The target was 6,7-dimethyl-8-ribityllumazine synthase from Bacteroidota.

Target sequence: MIAIVKSNFNQEVTDALLKGCIDCLNETSTPFELFEVPGAVETVGFSNKLVAAKKYAGLIVIGAVIKGDTDHYEYVCDYVVQGHATLAATSPIPIIFGILTTQNEELALERALPTKMNKGKEFAITALEMIELYAKAT

Starting nanobody, numbered sequentially along the chain: QVQLVESGGGLVQAGGSLRLSCAASGSISNVKWTGWYRQAPGKQRELVAAIFSSGYTEYADSVKGRFTLSRDNAKNTVYLQMNSLKPEDTAVYYCNVFRGGNYWGQGTQVTVSS

Modelled complex:
């Protein structure tokens, strides 16, 4: 069972990531639960709760942080990178960092769309690989 | 919770056209996406076209320029206009809706003869 923690901010981008991810998990018959949170920042604390529930073999975190006209972008990026790096270092299960950080929406859509770079599929593949690797290390 | 019924499949000669319809039993105006997949014998189901809640539409490269996805929210119906059909378009076509989970139709056969 994989948990997907998806930010709803920049929903066009994050829904595209989600579609690529889900299509891949369905192809491998991998069960999942979807959790939607307001923004990328909220993925950190909620992922921590899901790890503590001891119910999932791995987490996929999906989000998009797109640069605006203020320094808010840099603070959000720093928060999610540091938060998820800290959580991943102590987590008994893999946490896949699927948060895009781009200078504009066009770059984010290019990465997210299933008919383009389809990064959501890559996150799902990485999750499956890391679950196997974690199982070997324990 | 969402029931999907496809129609409009059939046999057509190469170069011809078909229009697939998918009638939904409930509103599709606020689903995350709707679209069409297809599965040829011995192959995996593949994406043909999808439309996101934002209105953004994507197409597989193999159908781009030949197929057009459209949506009629008043009728809760999704359409796939398929033009310039090729034998390699032969497959079972499935309607898909995502709303907290995947919903699939029963499929409609499209056969393109050379």
């Amino acid at each position: 069972m994989i948990a997907i923690v998806k930010s709803n901010f920049n929903q066009e981008v994050t829904d595209a990531l989600l579609k690529g991810c889900i299509d891949c998990l369905n192809e491998t018959s991998t069960p999942f639960e979807l959790f939607e949170v307001p923004g990328a920042v909220e993925t950190v604390g909620f992922s921590n709760k899901l790890v503590a529930a001891k119910k999932y073999a791995g987490l996929i975190v999906i989000g998009a942080v797109i640069k605006g006209d203020t320094d808010h972008y840099e603070y959000v990026c720093d928060y999610v990178v540091q938060g998820h790096a800290t959580l991943a270092a102590t987590s008994p299960i893999p946490i896949i960092f699927g948060i895009l950080t781009t200078q504009n929406e066009e770059l984010a859509l290019e990465r997210a769309l299933p008919t383009k770079m389809n990064k959501g599929k890559e996150f799902a593949i990485t999750a499956l690989e890391m679950i196997e690797l974690y199982a070997k290390a324990t | 919770q969402v029931q999907l019924v496809e129609s409009g499949g059939g046999l057509v000669q190469a170069g011809g056209s078909l229009r697939l319809s998918c009638a939904a039993s409930g509103s599709i105006s606020n689903v995350k996406w709707t679209g069409w997949y297809r599965q040829a014998p011995g192959k995996q189901r593949e994406l043909v076209a999808a439309i996101f809640s934002s209105g953004y539409t994507e197409y597989a490269d193999s159908v781009k320029g030949r197929f057009t996805l459209s949506r009629d929210n008043a009728k809760n119906t999704v359409y796939l206009q398929m033009n310039s059909l090729k034998p390699e378009d032969t497959a079972v076509y499935y309607c898909n809706v995502f709303r907290g989970g995947n919903y699939w139709g029963q499929g409609t056969q499209v056969t393109v003869s050379s």

Every structure and every effect on binding here came from a computer model of the interface, and none was measured.

## Mutant 1: Tyr59Gln

We began in the binder's CDR2, where Tyr59 only grazed the target's loop residue Thr115. Our calculations indicated that Tyr59Gln was neutral toward complex formation. Glutamine grazed the same threonine, so the ring had probably contributed little. The starting design remained the running best.

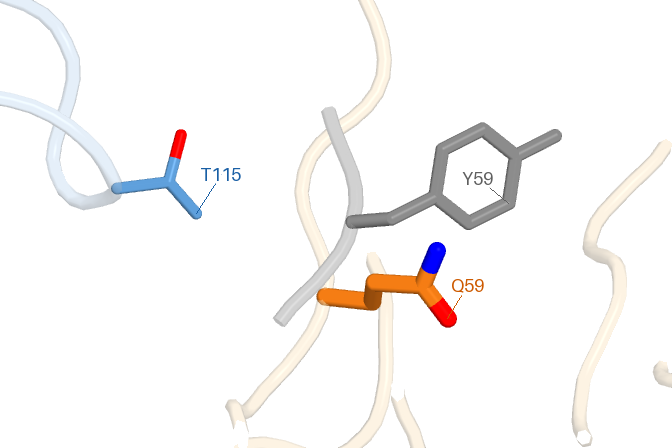
Tyr59Gln near target Thr115, with the old side chain in gray, the new one in orange and the target in blue. Only one of the repeated predictions is pictured each time, with dashes for its possible hydrogen bonds; some don't hold up in repeat predictions, and the text doesn't count them.

## Mutant 2: Tyr56Leu and Phe98Arg

Next, two aromatic residues were replaced. Tyr56 in CDR2 rested on target Leu113, and Phe98 in CDR3 on target Ile22 and Leu34. Here's the takeaway for the pair: predicted binding deteriorated sharply. The model could not place this mutant reliably. A charged arginine would plausibly suit that hydrophobic patch poorly, though the lost ring at 56 could also have mattered.

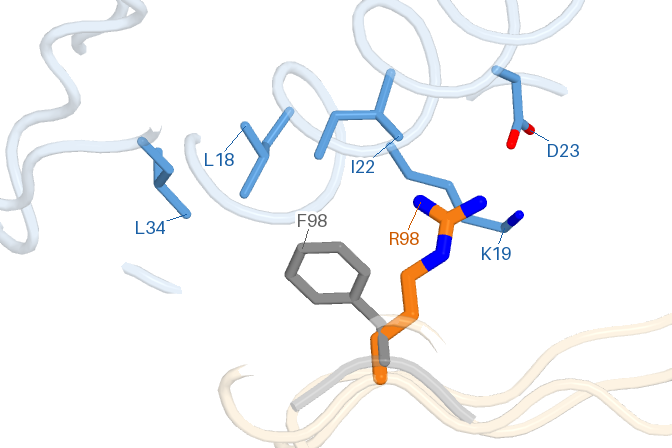
Phe98Arg laid onto the earlier design's pose, with target Leu18, Ile22 and Leu34.

## Mutant 3: Lys32Leu

Now consider Lys32 in CDR1. It formed salt bridges with target Asp15 and Glu36 and lay against Leu18, though close to the target's positive Lys6. With Lys32Leu, computed binding came out weaker than for the running best. Leucine merely brushed target Gln11, Asp15, Leu18 and Glu36, while binder Phe98 gained contact with target Phe32. The salt bridges apparently outweighed any repulsion from Lys6, and the lysine stayed.

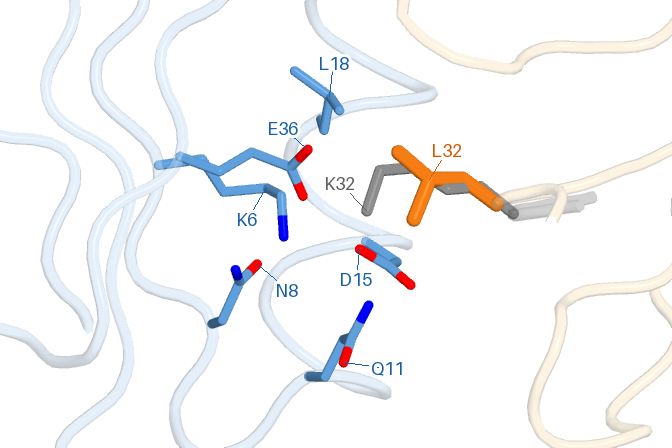
Lys32Leu with target Lys6, Asp15, Leu18 and Glu36.

## Mutant 4: Tyr59Arg and Phe98Met

This mutant changed Tyr59, at the edge of target Thr115, and Phe98, on target Ile22 and Leu34. Our calculations indicated that the pair neither favored nor disfavored complex formation. Arginine found no lasting contact, while methionine still leaned on Ile22. A sizeable hydrophobic side chain could seemingly stand in for the ring, but neither replacement was kept.

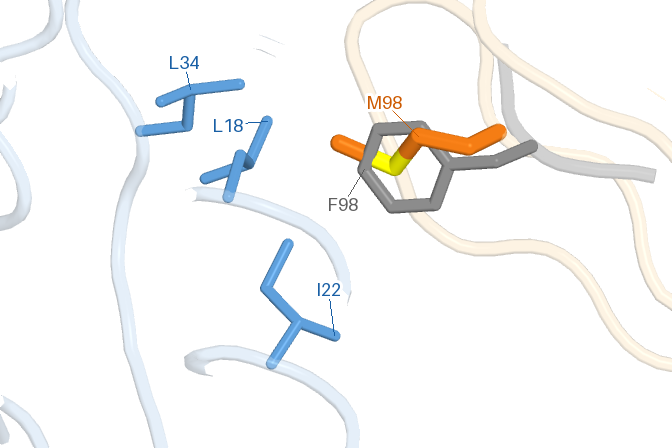
Phe98Met with target Leu18, Ile22 and Leu34.

## Mutant 5: Tyr56Phe, Phe98Met and Asn102Arg

Here Tyr56, on target Leu113, changed along with Phe98 and its CDR3 neighbor Asn102, which skimmed target Ile22 and Asn26. The takeaway was that modelled binding deteriorated.

Phe56 still covered Leu113, but Met98 now hardly reached Ile22 or Leu34. Arg102 lay against Ile22 and formed a salt bridge with target Asp23, while approaching the like-charged target Lys19. That repulsion, the looser methionine or the missing hydroxyl at 56 could each have offset the new bridge.

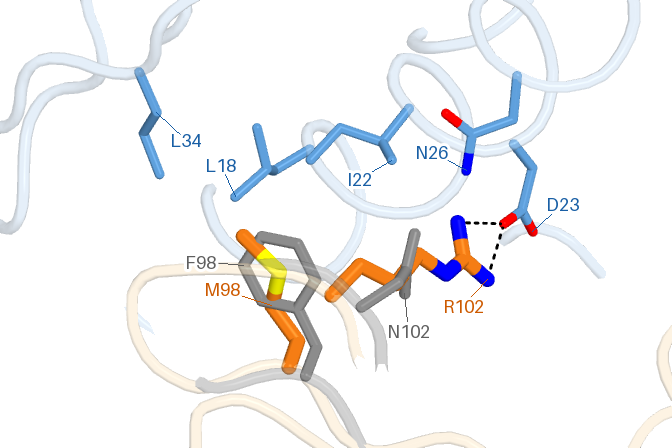
Phe98Met and Asn102Arg with target Ile22, Asp23, Asn26 and Leu34.

## Mutant 6: Phe98Ser

Then Phe98, the binder's ring on target Ile22 and Leu34, was replaced on its own. With Phe98Ser, predicted binding came out far weaker than for the running best. No dependable arrangement of the complex emerged. Serine is small and polar, so it probably left uncovered a hydrophobic patch that helped anchor the nanobody.

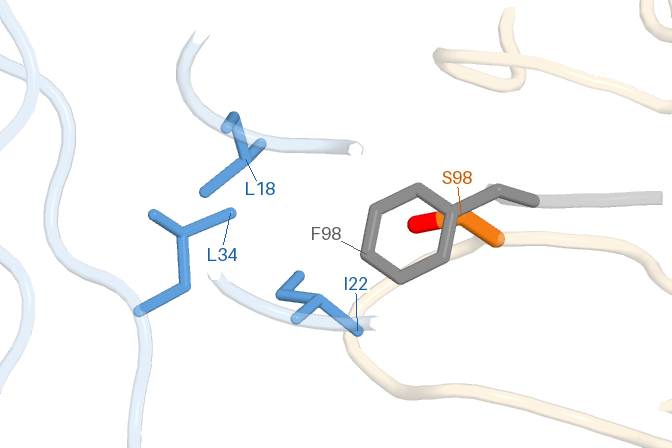
Phe98Ser with target Leu18, Ile22 and Leu34.

## Mutant 7: Lys32Leu, Ser54Thr and Asn102Asp

These replacements involved all three CDRs. Lys32 bridged to target Asp15 and Glu36, Ser54 sat against target Glu12, and Asn102 skimmed target Ile22 and Asn26. Our calculations indicated that the combination disfavored complex formation.

Thr54 met target Gln11 and Glu12, and Asp102 hydrogen-bonded to Asn26. Leu32 made only glancing contacts, and binder Lys64 came near the target's like-charged Lys116. Since Lys32Leu had been unfavorable alone, the lost salt bridges were the likeliest cause.

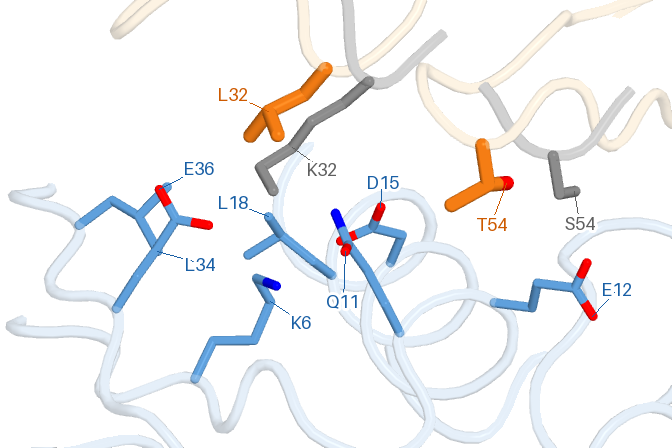
Lys32Leu and Ser54Thr with target Gln11, Glu12, Asp15 and Glu36.

## Mutant 8: Phe98Tyr

This replacement added a hydroxyl to the ring lying on target Ile22 and Leu34. Here's the takeaway for Phe98Tyr: predicted binding improved. Tyrosine stayed on Ile22, no longer rested on Leu34 and showed no new hydrogen bond. It preserved the bulk that serine had lacked, but the contacts did not explain its advantage over phenylalanine. This mutant became the running best.

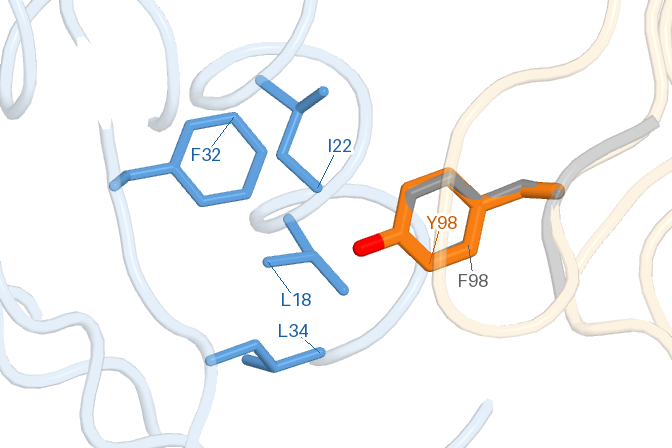
Phe98Tyr with target Leu18, Ile22, Phe32 and Leu34.

## Mutant 9: Tyr56Asn and Asn102Lys

With Tyr98 in place, we returned to Tyr56, on target Leu113, and Asn102, beside target Ile22 and Asn26. With these replacements, computed binding came out much weaker than for the running best. Asn56 lost Leu113 and only brushed target Leu109, while Lys102 made the same faint contacts as before. That pointed toward the loss of aromatic packing, although the added charge could not be excluded.

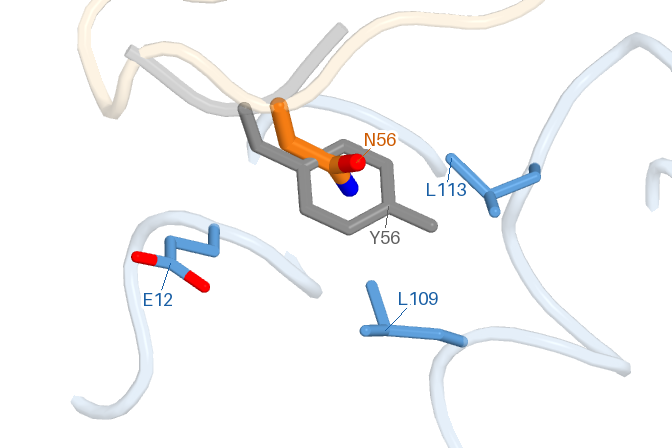
Tyr56Asn with target Glu12, Leu109 and Leu113.

## Mutant 10: Trp33Lys and Ser53His

Trp33 in CDR1 lay across Leu18 and Lys19 on a target helix, while Ser53 in CDR2 just reached target Asp15. Our calculations indicated that this pair strongly disfavored complex formation. The mutant's position on the target became uncertain. Lysine would remove a broad ring and put a positive charge near Lys19, a plausible cause, though the histidine's effect was not isolated.

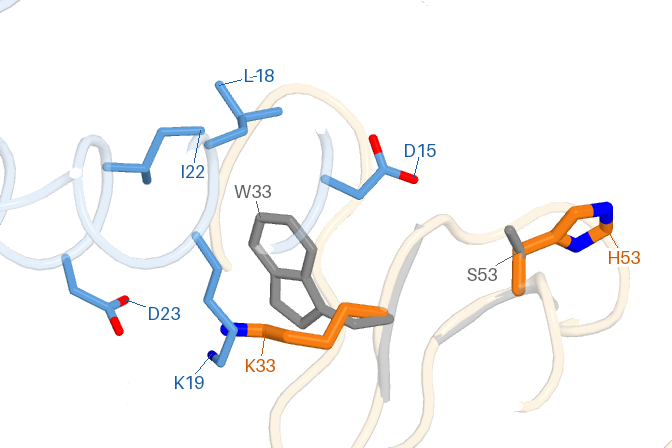
Trp33Lys and Ser53His laid onto the earlier design's pose, with target Asp15, Leu18 and Lys19.

## Mutant 11: Trp33Lys, Ser54Ala and Glu58Thr

Here Trp33, on target Leu18 and Lys19, changed alongside two CDR2 residues. In the running best, Ser54 hydrogen-bonded to target Glu12. Glu58 ran along the target loop from Leu113 to Thr115, hydrogen-bonding to Thr115, including its backbone.

The takeaway was a steep deterioration in predicted binding. Again the model settled on no trustworthy complex. Trp33Lys was common to this mutant and the previous one, but alanine cannot make serine's hydrogen bond, and threonine may have been too short to reach the loop.

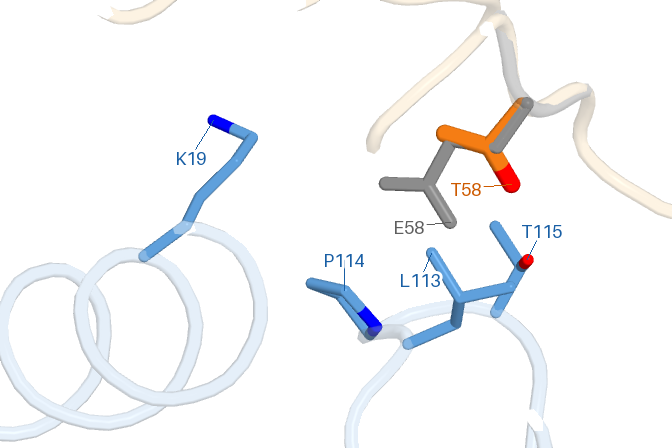
Glu58Thr laid onto the earlier design's pose, with target Leu113, Pro114 and Thr115.

## Mutant 12: Lys32Ala and Ser53Gly

Both replacements trimmed side chains near target Asp15, which Ser53 grazed and Lys32 engaged in a salt bridge, as it did target Glu36. With this pair, modelled binding came out weaker than for the running best. Alanine still touched Asp15, glycine made no steady contact, and binder Tyr98 picked up target Leu18. As with leucine, losing the charge at 32 seemed the best explanation, though glycine might also have loosened CDR2.

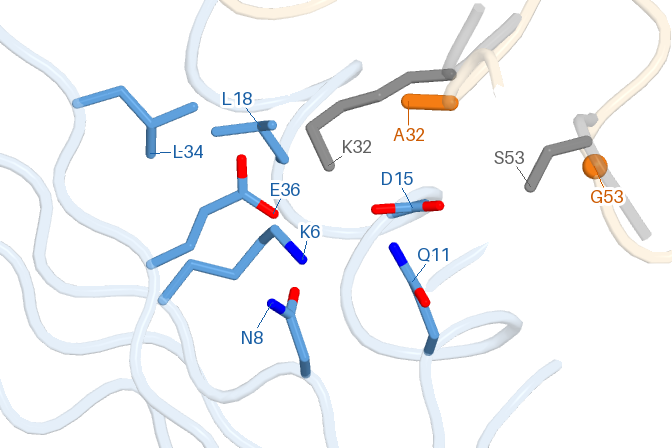
Lys32Ala and Ser53Gly with target Lys6, Asp15, Leu18 and Glu36.

## Mutant 13: Ser53Lys

What about a positive charge in place of Ser53, which lightly touched the target's negative Asp15? Our calculations indicated that Ser53Lys was neutral toward complex formation. The lysine formed no persistent contact, although binder Phe52 now reached target Leu113. Evidently a nearby opposite charge did not guarantee a salt bridge, and the running best stood.

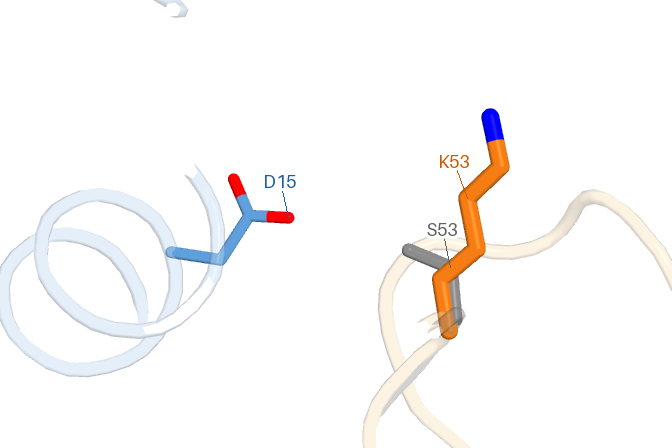
Ser53Lys with target Asp15.

## Mutant 14: Phe52Tyr and Ser54Thr

In CDR2, Phe52 covered Asp15, Ala16 and Lys19 of the target helix, and Ser54 hydrogen-bonded to target Glu12. Here's the takeaway for these replacements: computed binding improved.

Tyr52 kept the same partners, and Thr54 packed against Glu12. In the binder's framework, Tyr37 gained packing against target Lys19, and Leu47 against target Pro114. The slightly larger side chains may have seated the nanobody more snugly, but neither could be credited alone. Both entered the running best.

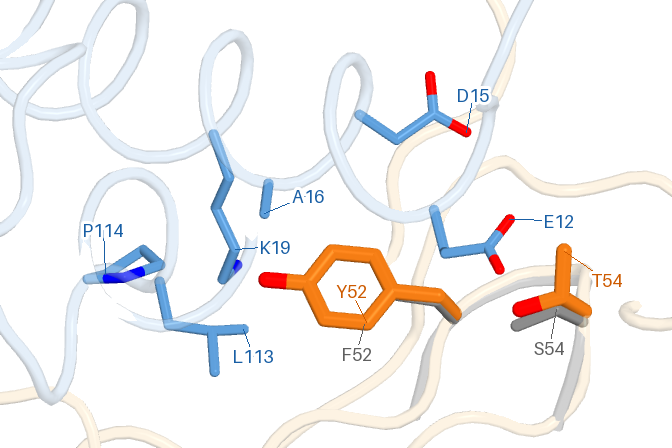
Phe52Tyr and Ser54Thr with target Glu12, Asp15, Ala16 and Lys19.

## Mutant 15: Ser53Lys

In this new background, Ser53 skimmed target Gln11 and Asp15. With Ser53Lys, predicted binding came out about equal to the running best. Lysine only brushed Gln11, suggesting that the position lay at the rim of the interface, with room for a long side chain. The serine stayed.

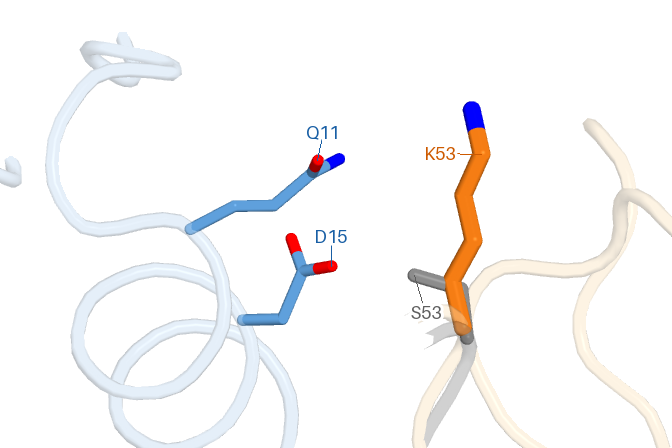
Ser53Lys with target Gln11 and Asp15.

## Mutant 16: Ser53Lys and Asn102Asp

The same replacement, beside target Gln11 and Asp15, was then paired with one at Asn102, on the fringe of target Ile22 and Asn26. Our calculations indicated essentially no effect on complex formation. Lys53 held no steady contact, while Asp102 again hydrogen-bonded to Asn26. An exposed hydrogen bond competes with water, which may be why it added nothing. Neither replacement was adopted.

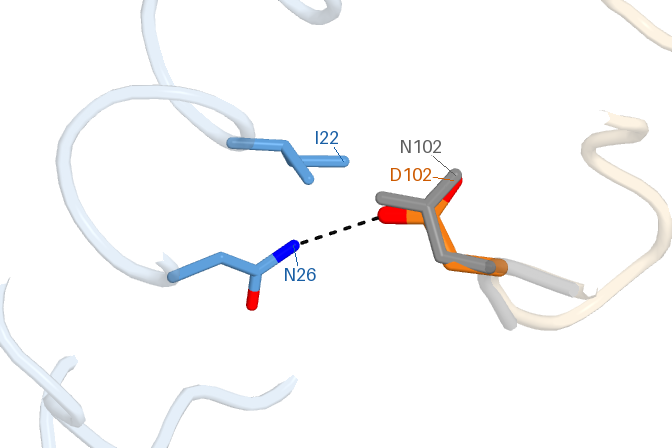
Asn102Asp with target Ile22 and Asn26.

## Mutant 17: Thr34Ala, Ser53Lys and Arg99Ile

Here Ser53, still grazing target Gln11 and Asp15, changed with binder Thr34 in CDR1 and Arg99 in CDR3, neither of which steadily touched the target. The takeaway was that predicted binding improved.

Ala34 and Ile99 stayed out of contact too, and Lys53 only brushed Gln11, so the contacts offered no explanation. Because Ser53Lys alone had been neutral, the gain probably involved one or both of the others, perhaps through the shape of the binder's loops. All three were carried forward.

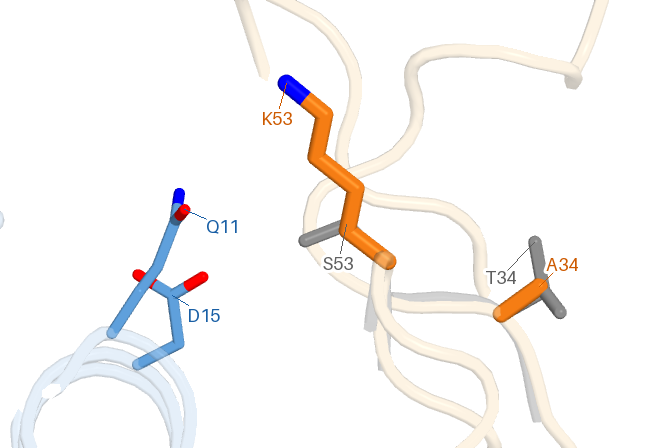
Ser53Lys and Thr34Ala with target Gln11 and Asp15.

## Mutant 18: Lys32Asn, Glu58Leu and Tyr59Asn

This mutant replaced Lys32, the partner of target Asp15 and Glu36, along with Glu58, which hydrogen-bonded to target Thr115, and Tyr59, which grazed it. With these replacements, computed binding came out far weaker than for the running best. No reliable complex could be modelled. Asparagine cannot form salt bridges, and leucine's side chain cannot hydrogen-bond, so two anchors were probably lost together.

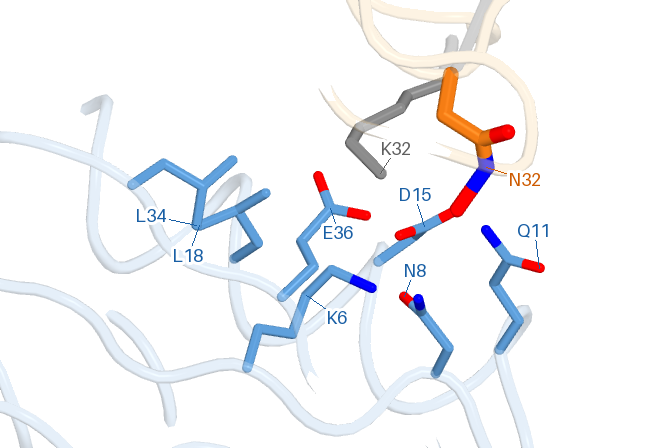
Lys32Asn with target Lys6, Asp15, Leu18 and Glu36.

## What the target wanted

The overall best was mutant 17, carrying Thr34Ala, Phe52Tyr, Ser53Lys, Ser54Thr, Phe98Tyr and Arg99Ile. Its interface was modelled with confidence, and its predicted binding was far better than the starting design's.

Final sequence: QVQLVESGGGLVQAGGSLRLSCAASGSISNVKWAGWYRQAPGKQRELVAAIYKTGYTEYADSVKGRFTLSRDNAKNTVYLQMNSLKPEDTAVYYCNVYIGGNYWGQGTQVTVSS

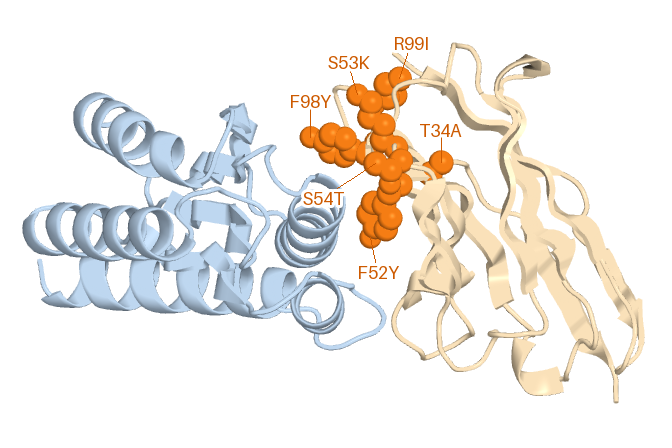
The final complex, with the target in pale blue, the binder in pale orange and side chains that differ from the start as orange spheres.

So what did the predictions favor? The clearest preferences were a positive side chain at binder position 32, bridging to target Asp15 and Glu36, and a large, uncharged one at 98, ideally tyrosine, covering target Ile22.

They also favored binder aromatics along the target's helix and loop: Trp33 on Leu18 and Lys19, Tyr52 on Asp15, Ala16 and Lys19, and Tyr56 on Leu109 and Leu113. Hydrogen bonds completed the interface, from binder Thr54 to target Glu12 and from binder Glu58 to target Thr115. The evidence for these positions came only from combined replacements. Binder Tyr37, never varied, hydrogen-bonded to target Lys19 and Asp23.

Binder positions 53 and 59 tolerated change, and extra polar contacts from 102 brought no evident gain. The predictions argued against removing the charge at 32 or putting a small polar residue at 98 and, less certainly, against giving up the rings at 33 and 56 or the hydrogen bonds at 58.